Mutations in a nanobody against a peptidyl-prolyl cis-trans isomerase

Target, peptidyl-prolyl cis-trans isomerase: MALEITEHHTPTDGAEAKNGDTVSVHYTGTLTDGTVFDSSAGRQPISFTLGAGQVIKGWDQGLLGMRIGGKRTLTIGHELAYGEAGFPGAIPPRATLIFDVELVGIN

Starting nanobody, numbered sequentially along the chain: QLQLVESGGGLVQAGGSLRLSCTASGSTNNMGWFRQGPGKEREFVAVIRFINGRAYYVDSVKGRFTISRDNAKNTLYLQMNSLKSEDTAVYYCAAINFALRGGYYYWGKGTRVTVSS

Here is the predicted structure of the unmutated complex.
């Protein structure tokens, strides 16, 4: 399983995020054992160009179509994240990453 | 734009100790240290996660180096003990976000550490 998306809140008004948009996202990332490895809680959201390869592939795919205020859980297989190698000190090899995300800005 | 300024580098004899500091101009997430030795590529040294303060080290420095941070001062530290000539390098502070592809880094300009025998 490469990417599963669970919608928690789906606003019906406003623009949908699309490739090329600059988006701002709040998030909390956990491993499958519940360990939190990263979060924007208490901090500024992360901003980036959607679809540009600036974030892991699971985010570029999983944020498409969100509107401001939307909330999703992205369950991202390692192929769309940090792969076989992981990232030293944070992401184990072949880790599935679970991100709770809220879209808070488009452009 | 986030700016990271390293300090504390210098000349030290093998077996000695040195403490590096990195002051961030604004709020940061995870932070880490990397180094680049003469004629070598930049390599990972240590990382400390913002959310829980958990640290991780490359094997060659385990037991000798300690990463820490002072959130009130926006400052990252690297305490380096039992220094070896192999530790000679320019040390770089980095801000890390694990949603970014490759862990995306904001980098400082580096501080030079020279370990003499």
């Amino acid at each position: 399983m490469a990417l599963e998306i669970t919608e928690h809140h789906t606003p019906t008004d406003g623009a949908e995020a699309k490739n090329g948009d600059t988006v701002s996202v709040h998030y909390t990332g956990t491993l499958t054992d519940g360990t939190v490895f990263d979060s924007s809680a208490g901090r500024q959201p992360i901003s980036f160009t959607l679809g540009a390869g600036q974030v892991i592939k699971g985010w570029d795919q999983g944020l498409l179509g969100m509107r401001i205020g939307g909330k999703r859980t992205l369950t991202i297989g390692h192929e769309l994240a940090y792969g076989e190698a992981g990232f030293p000190g944070a992401i184990p090899p072949r880790a599935t990453l679970i991100f709770d995300v809220e879209l808070v800005g488009i452009n | 734009q986030l700016q990271l300024v390293e300090s504390g580098g210098g000349l030290v004899q093998a077996g000695g100790s040195l403490r590096l500091s990195c002051t961030a101009s604004g709020s940061t997430n995870n932070m880490g240290w990397f180094r680049q030795g003469p004629g070598k590529e930049r390599e990972f040294v240590a990382v400390i996660r913002f959310i829980n303060g958990r640290a991780y080290y490359v094997d060659s420095v385990k037991g000798r180096f300690t990463i820490s941070r002072d959130n009130a001062k926006n400052t990252l530290y690297l305490q380096m003990n039992s220094l070896k000539s192999e530790d000679t390098a320019v040390y770089y502070c980095a801000a890390i976000n694990f949603a970014l592809r490759g862990g995306y880094y904001y980098w400082g300009k580096g501080t030079r550490v020279t370990v003499s025998s």

All structures and outcomes here are computed predictions, and none has been confirmed by experiment.

1. Problem: The starting nanobody is the first baseline. How does N30->S/Y56->V compare? Solution: It ranks lower. In the baseline, binder N30 hydrogen-bonds to target D38 and binder Y56 rests against target G89. Shorter side chains may not reach these partners, but the mutant cannot be placed reliably.

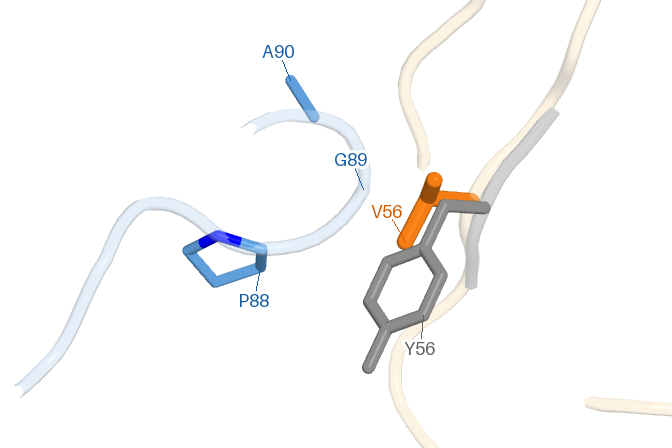
Y56->V overlaid on the baseline pose near target P88, G89 and A90, with the old side chain gray, the new one orange and target residues blue. Each close-up shows one of several predicted models, with close polar atoms joined by dashes; the discussion ignores those that don't recur across predictions.

2. Problem: What does N29->W/V47->Q do? Solution: The pair is predicted to be damaging. Binder N29 normally hydrogen-bonds to target Y27 and D38, while binder V47 touches target G89. Tryptophan may be too bulky for that polar site, though the mutant's pose is too uncertain to tell.

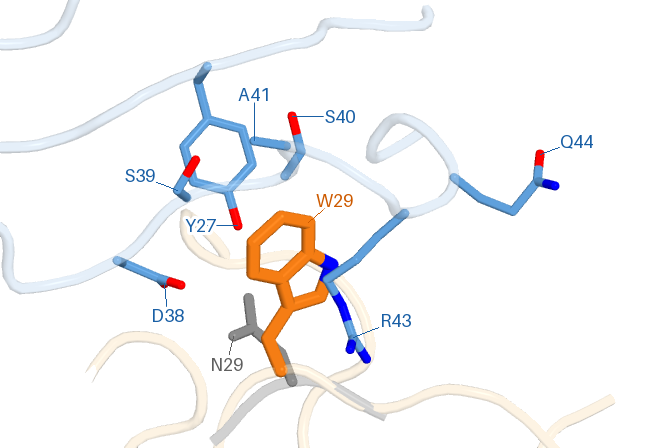
N29->W overlaid on the baseline pose beside target Y27, D38 and R43.

3. Problem: How does T28->V/I96->L fare? Solution: It is predicted to be tolerated, and the baseline stays. Binder position 28 loses a backbone hydrogen bond with target R43, and binder N29 loses its bond to target D38. Leucine, as hydrophobic as isoleucine, preserves the contact with target F87.

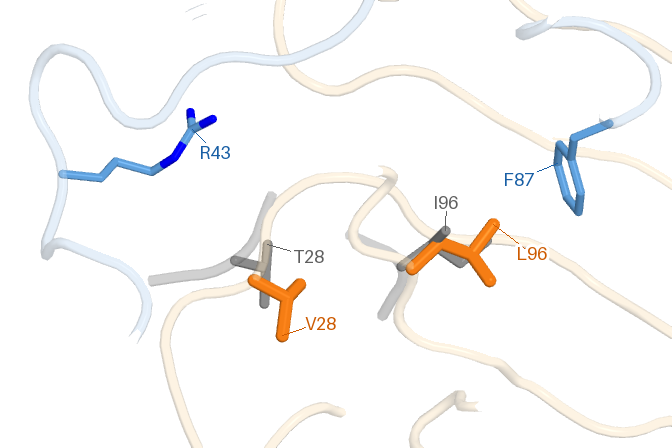
T28->V and I96->L with target R43 and F87.

4. Problem: Where does N97->G/R101->H rank? Solution: It ranks lower. Binder N97 had hydrogen-bonded to target Y27, and binder R101 had touched target V55 and paired backbones with Q54. No dependable pose emerges for the mutant, leaving the cause open.

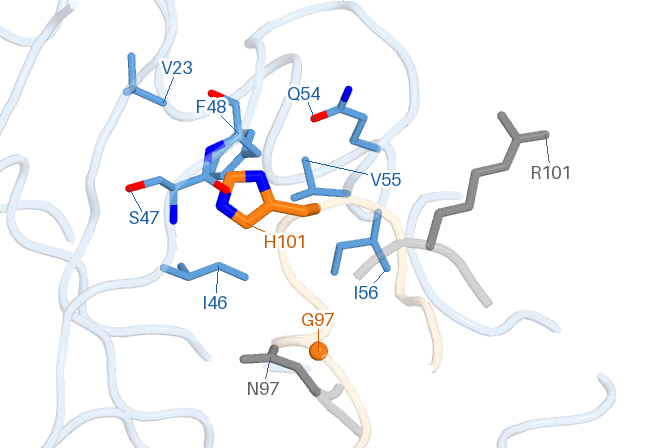
N97->G and R101->H overlaid on the baseline pose near target I46, Q54 and V55.

5. Problem: What is the effect of I51->V/A99->W? Solution: It is computed to be favorable and becomes the baseline. Tryptophan keeps alanine's backbone bond with target I56 and contact with W59, adds packing against Y27, I46 and V55, and hydrogen-bonds to Y27. Filling this hydrophobic pocket plausibly helps. Binder V51 may also contribute, since it reaches target D38 and S39 as well as V36.

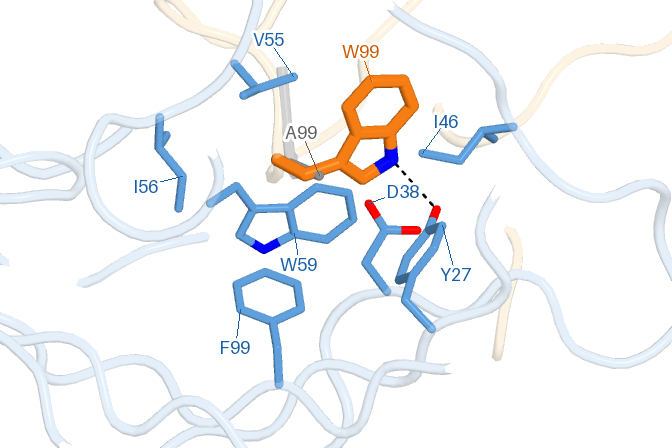
A99->W among target Y27, I46, V55 and W59.

6. Problem: What follows from F50->R/W99->Y? Solution: This mutant ranks higher and is carried forward. Tyrosine fills the same pocket, giving up the hydrogen bond to target Y27 and gaining a backbone bond with Y82. Binder R50 sits near target R43 despite their like charges. Elsewhere, binder R101 gains a salt bridge to target D60. Neither mutation can be credited alone.

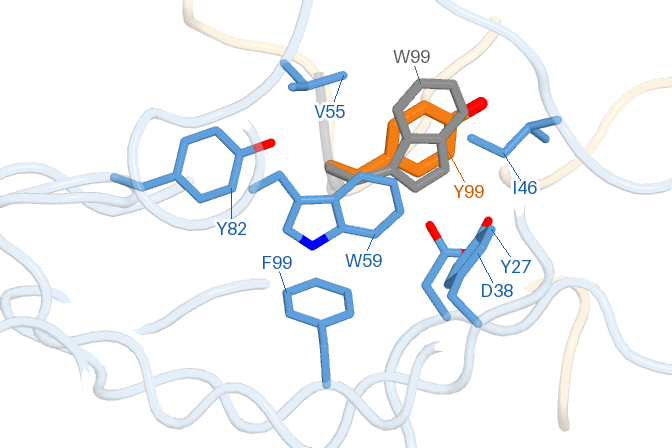
W99->Y among target Y27, W59 and Y82.

7. Problem: How does N29->H compare with the baseline? Solution: It ranks far lower. Histidine still hydrogen-bonds to target Y27 and R43 but not to D38, and binder Y104 leaves target Q54. Mutant 3 loses the D38 bond harmlessly, so a poor fit of the larger ring may matter more than that bond.

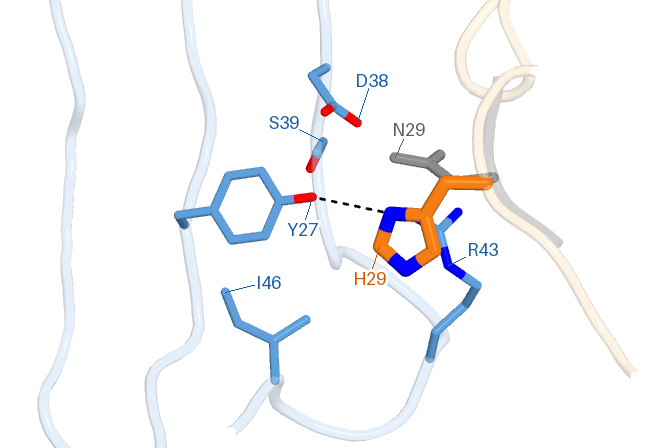
N29->H beside target Y27, D38 and R43.

8. Problem: What does R49->L do? Solution: It is predicted to be advantageous and joins the baseline. Arginine lay against target F37 and A90 and hydrogen-bonded to the A90 backbone, whereas leucine only grazes them. However, binder V47 now meets target F87, binder Y56 meets target A90, and the backbone bond with target Y82 passes from binder Y99 to F98. Removing a long, charged side chain may let this hydrophobic target loop settle closer.

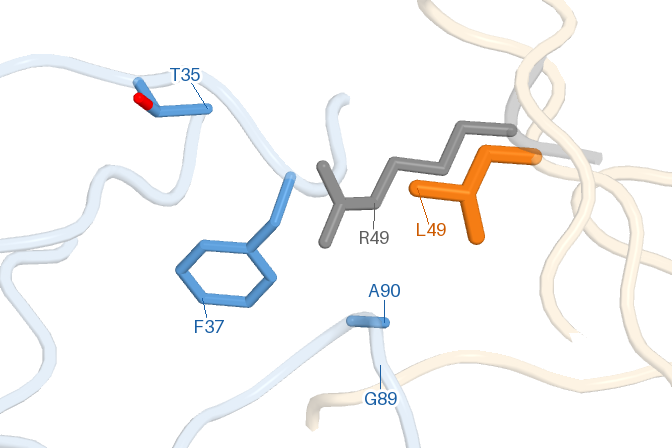
R49->L near target F37, G89 and A90.

9. Problem: How does Y99->P/R101->P fare? Solution: It ranks about level and is not kept. Binder P99 retains the backbone bond with target I56 and touches target Y27, I46, W59 and F99, so its nonpolar ring seems to suit the pocket. Binder P101 loses arginine's hydrogen bonds but stays against target Q54 and V55.

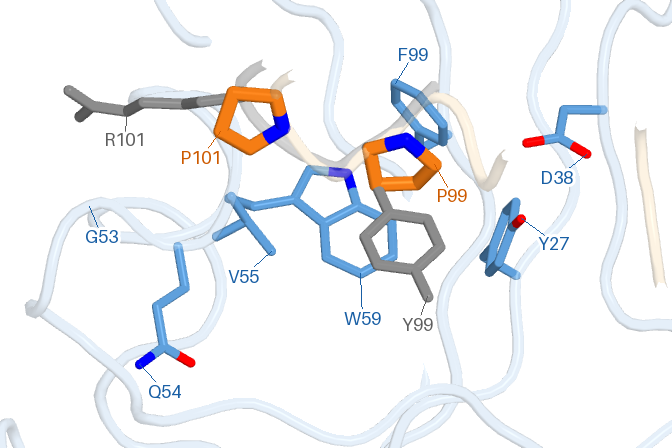
Y99->P and R101->P with target Y27, Q54, V55 and W59.

10. Problem: What is expected of N29->E/Y105->M? Solution: The mutant is expected to be a much weaker binder. Glutamate forms a salt bridge with target R43, but loses the hydrogen bonds to Y27 and D38 and brings a negative charge close to that aspartate. Methionine loses tyrosine's hydrogen bond to target Y82 and most of its contact with F87. Either mutation could be responsible.

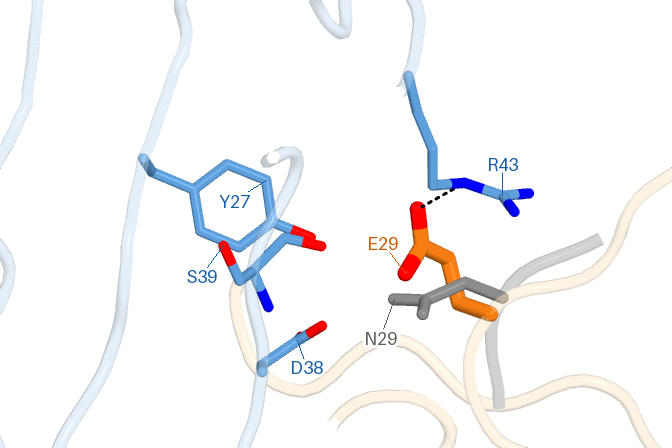
N29->E beside target Y27, D38 and R43.

11. Problem: Where does R50->G/Y99->F stand? Solution: It is computed to be unfavorable. Phenylalanine keeps tyrosine's pocket contacts, while glycine removes the charge near target R43 and makes no lasting contact. Relieving repulsion ought to help, so the contacts do not readily explain the drop.

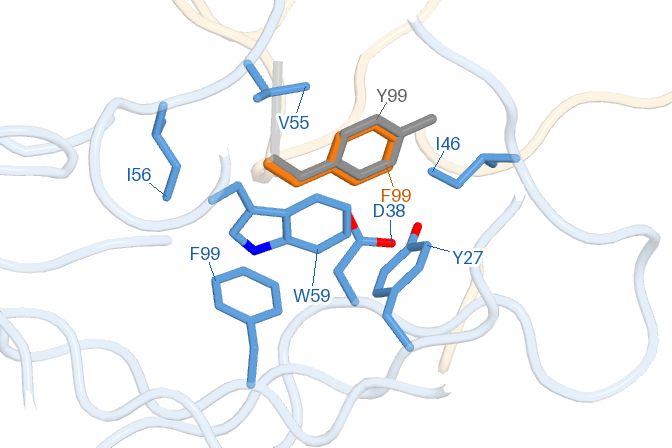
Y99->F among target Y27, I46, V55 and W59.

12. Problem: What about Y99->F/Y104->N? Solution: This pair is predicted to be tolerated, leaving the baseline unchanged. Phenylalanine holds the same pocket contacts, and asparagine stays against target Q54, adding a hydrogen bond to its backbone. The hydroxyl of binder Y99 appears dispensable, which points to R50->G as the likelier cause in mutant 11.

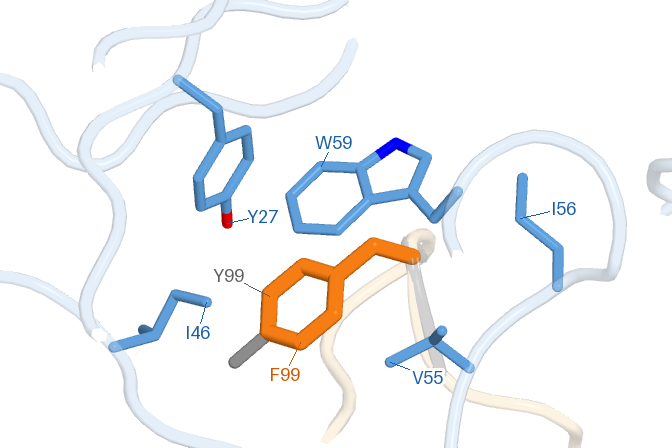
Y99->F with target Y27, I56 and W59.

13. Problem: How does R50->Y/L100->F compare? Solution: It ranks lower. Tyrosine rests on target R43 without repulsion, and phenylalanine adds contact with target V55 while keeping the backbone bond to Y82. However, binder F34 loses contact with target F87, and binder F98 no longer packs against target Y82. The new rings may shift the surrounding fit.

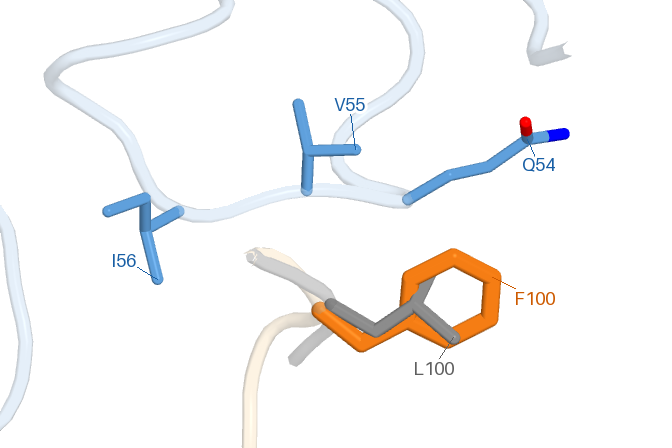
L100->F near target Q54, V55 and I56.

14. Problem: What is the effect of Y56->H/F98->S? Solution: It is predicted to be severely damaging. In the baseline, binder F98 nestles among target F37, D38, Y82, F87, A90 and I91, and binder Y56 covers target G89 and A90. A small, polar serine would probably leave that largely hydrophobic cavity empty, but the mutant has no reliable pose and histidine may contribute.

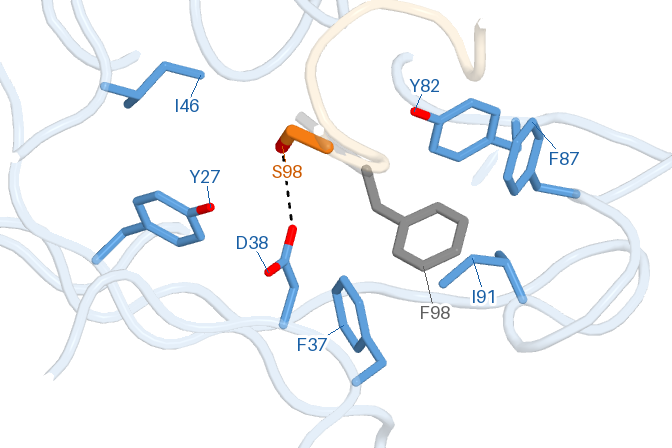
F98->S among target F37, Y82, F87 and I91.

15. Problem: Where does Y99->F/Y104->L rank? Solution: It ranks about the same and is not adopted. Phenylalanine stays against target Y27, I46 and W59, while leucine gives up the contact with target Q54. That contact therefore seems to matter little.

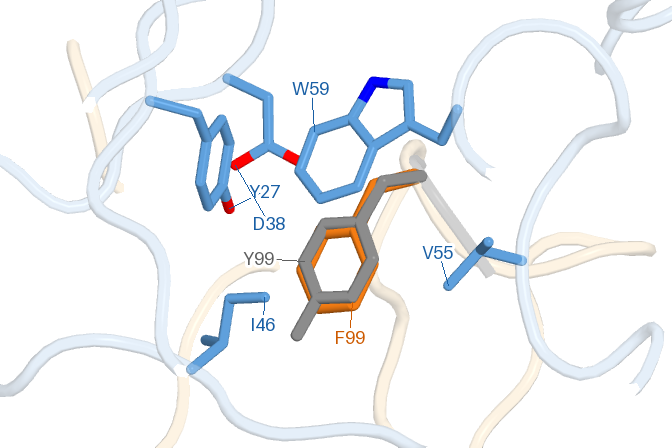
Y99->F beside target Y27, I46 and W59.

16. Problem: What does R101->W do? Solution: A weaker binder is expected. Tryptophan keeps the backbone pairing with target Q54 and contact with V55, but loses arginine's hydrogen bonds to the G53 and V55 backbones. Proline also lacks those bonds in mutant 9, so tryptophan's bulk may be part of the cost.

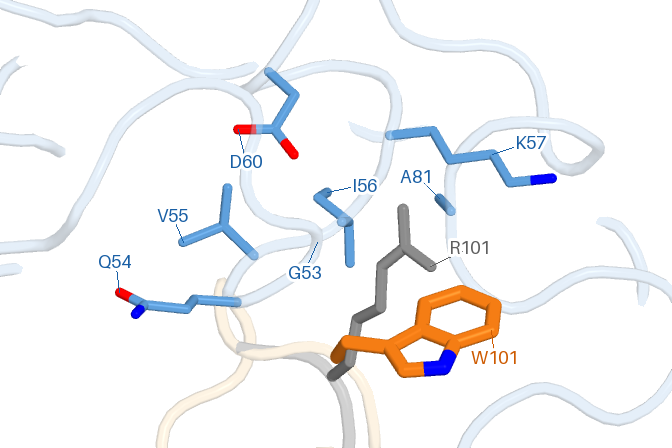
R101->W near target G53, Q54, V55 and D60.

17. Problem: How does V51->H/Y104->T fare? Solution: It is computed to be neutral, so the baseline stands. Histidine keeps valine's contacts with target V36 and F37 and exchanges D38 for S39. Threonine leaves target Q54 and only brushes F87. Both binder positions appear permissive.

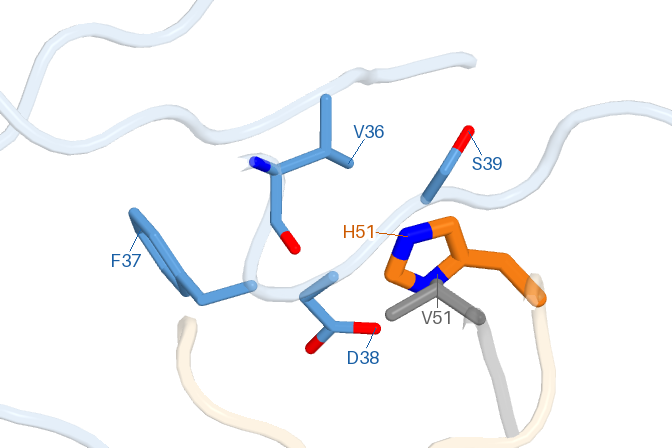
V51->H beside target V36, F37, D38 and S39.

18. Problem: What follows from L49->K/F98->I? Solution: The pair is computed to be strongly unfavorable. Isoleucine keeps most of phenylalanine's contacts but misses target A90, and lysine only skims target G89. Binder V47 and Y56 lose the contacts gained in mutant 8, and binder N30 loses its bond to target D38. Both the missing aromatic ring and the restored charge are plausible causes.

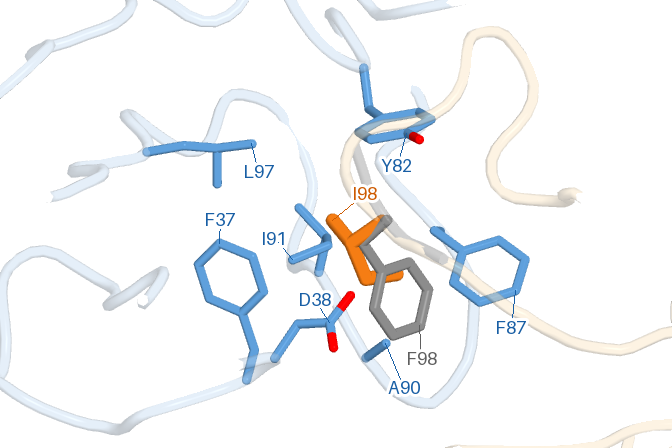
F98->I among target F37, Y82, F87 and A90.

19. Problem: How does Y99->G/R101->P compare? Solution: It ranks far lower. Glycine keeps the backbone bond with target I56 but loses the packing against Y27, I46, V55 and W59, while proline again touches target Q54 and V55. Mutant 9 differs only in having proline at binder position 99, so the drop traces to glycine, probably through an empty pocket or a looser loop.

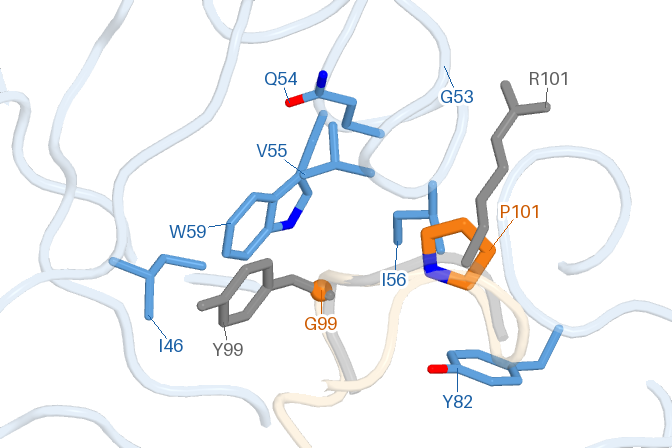
Y99->G and R101->P with target I46, Q54, V55 and W59.

The best design is mutant 8, which carries R49->L/F50->R/I51->V/A99->Y relative to the start. It ranks far higher than the start, and its interface is predicted with confidence.

Its sequence: QLQLVESGGGLVQAGGSLRLSCTASGSTNNMGWFRQGPGKEREFVAVILRVNGRAYYVDSVKGRFTISRDNAKNTLYLQMNSLKSEDTAVYYCAAINFYLRGGYYYWGKGTRVTVSS

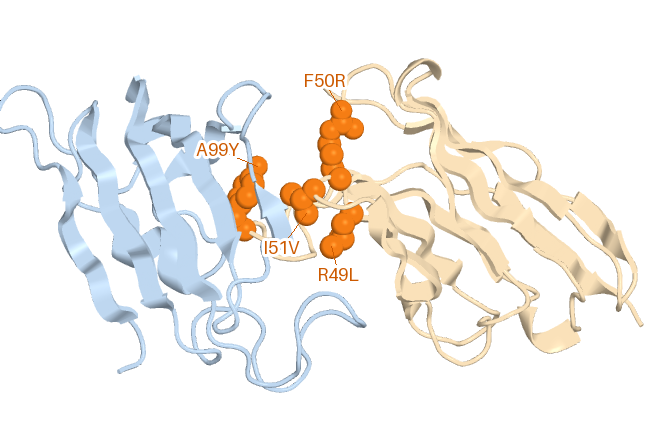
The final complex, with the target pale blue, the binder pale orange and side chains that differ from the start as orange spheres.

Against this target, the predictions favor a binder that fills neighboring hydrophobic pockets from positions 98 and 99. Phenylalanine is preferred at 98, among target F37, Y82 and F87. Position 99 suits a ring, whether tyrosine, phenylalanine or proline (tried only alongside P101), against target Y27, I46 and W59. Backbone hydrogen bonds tie this binder loop to target D38, Q54, I56 and Y82.

Around that core, the predictions favor a compact, polar asparagine at binder position 29, facing target Y27 and D38, along with leucine at 49 and arginine at 50 and 101. Binder N30 and Y105 make hydrogen bonds that seem worth keeping, though neither is tested alone, while positions 51 and 104 accept varied side chains. The predictions disfavor histidine at 29, glycine at 99, tryptophan at 101 and positive charge at 49. Paired mutations also suggest avoiding bulky or acidic residues at 29, glycine at 50 and nonaromatic residues at 98.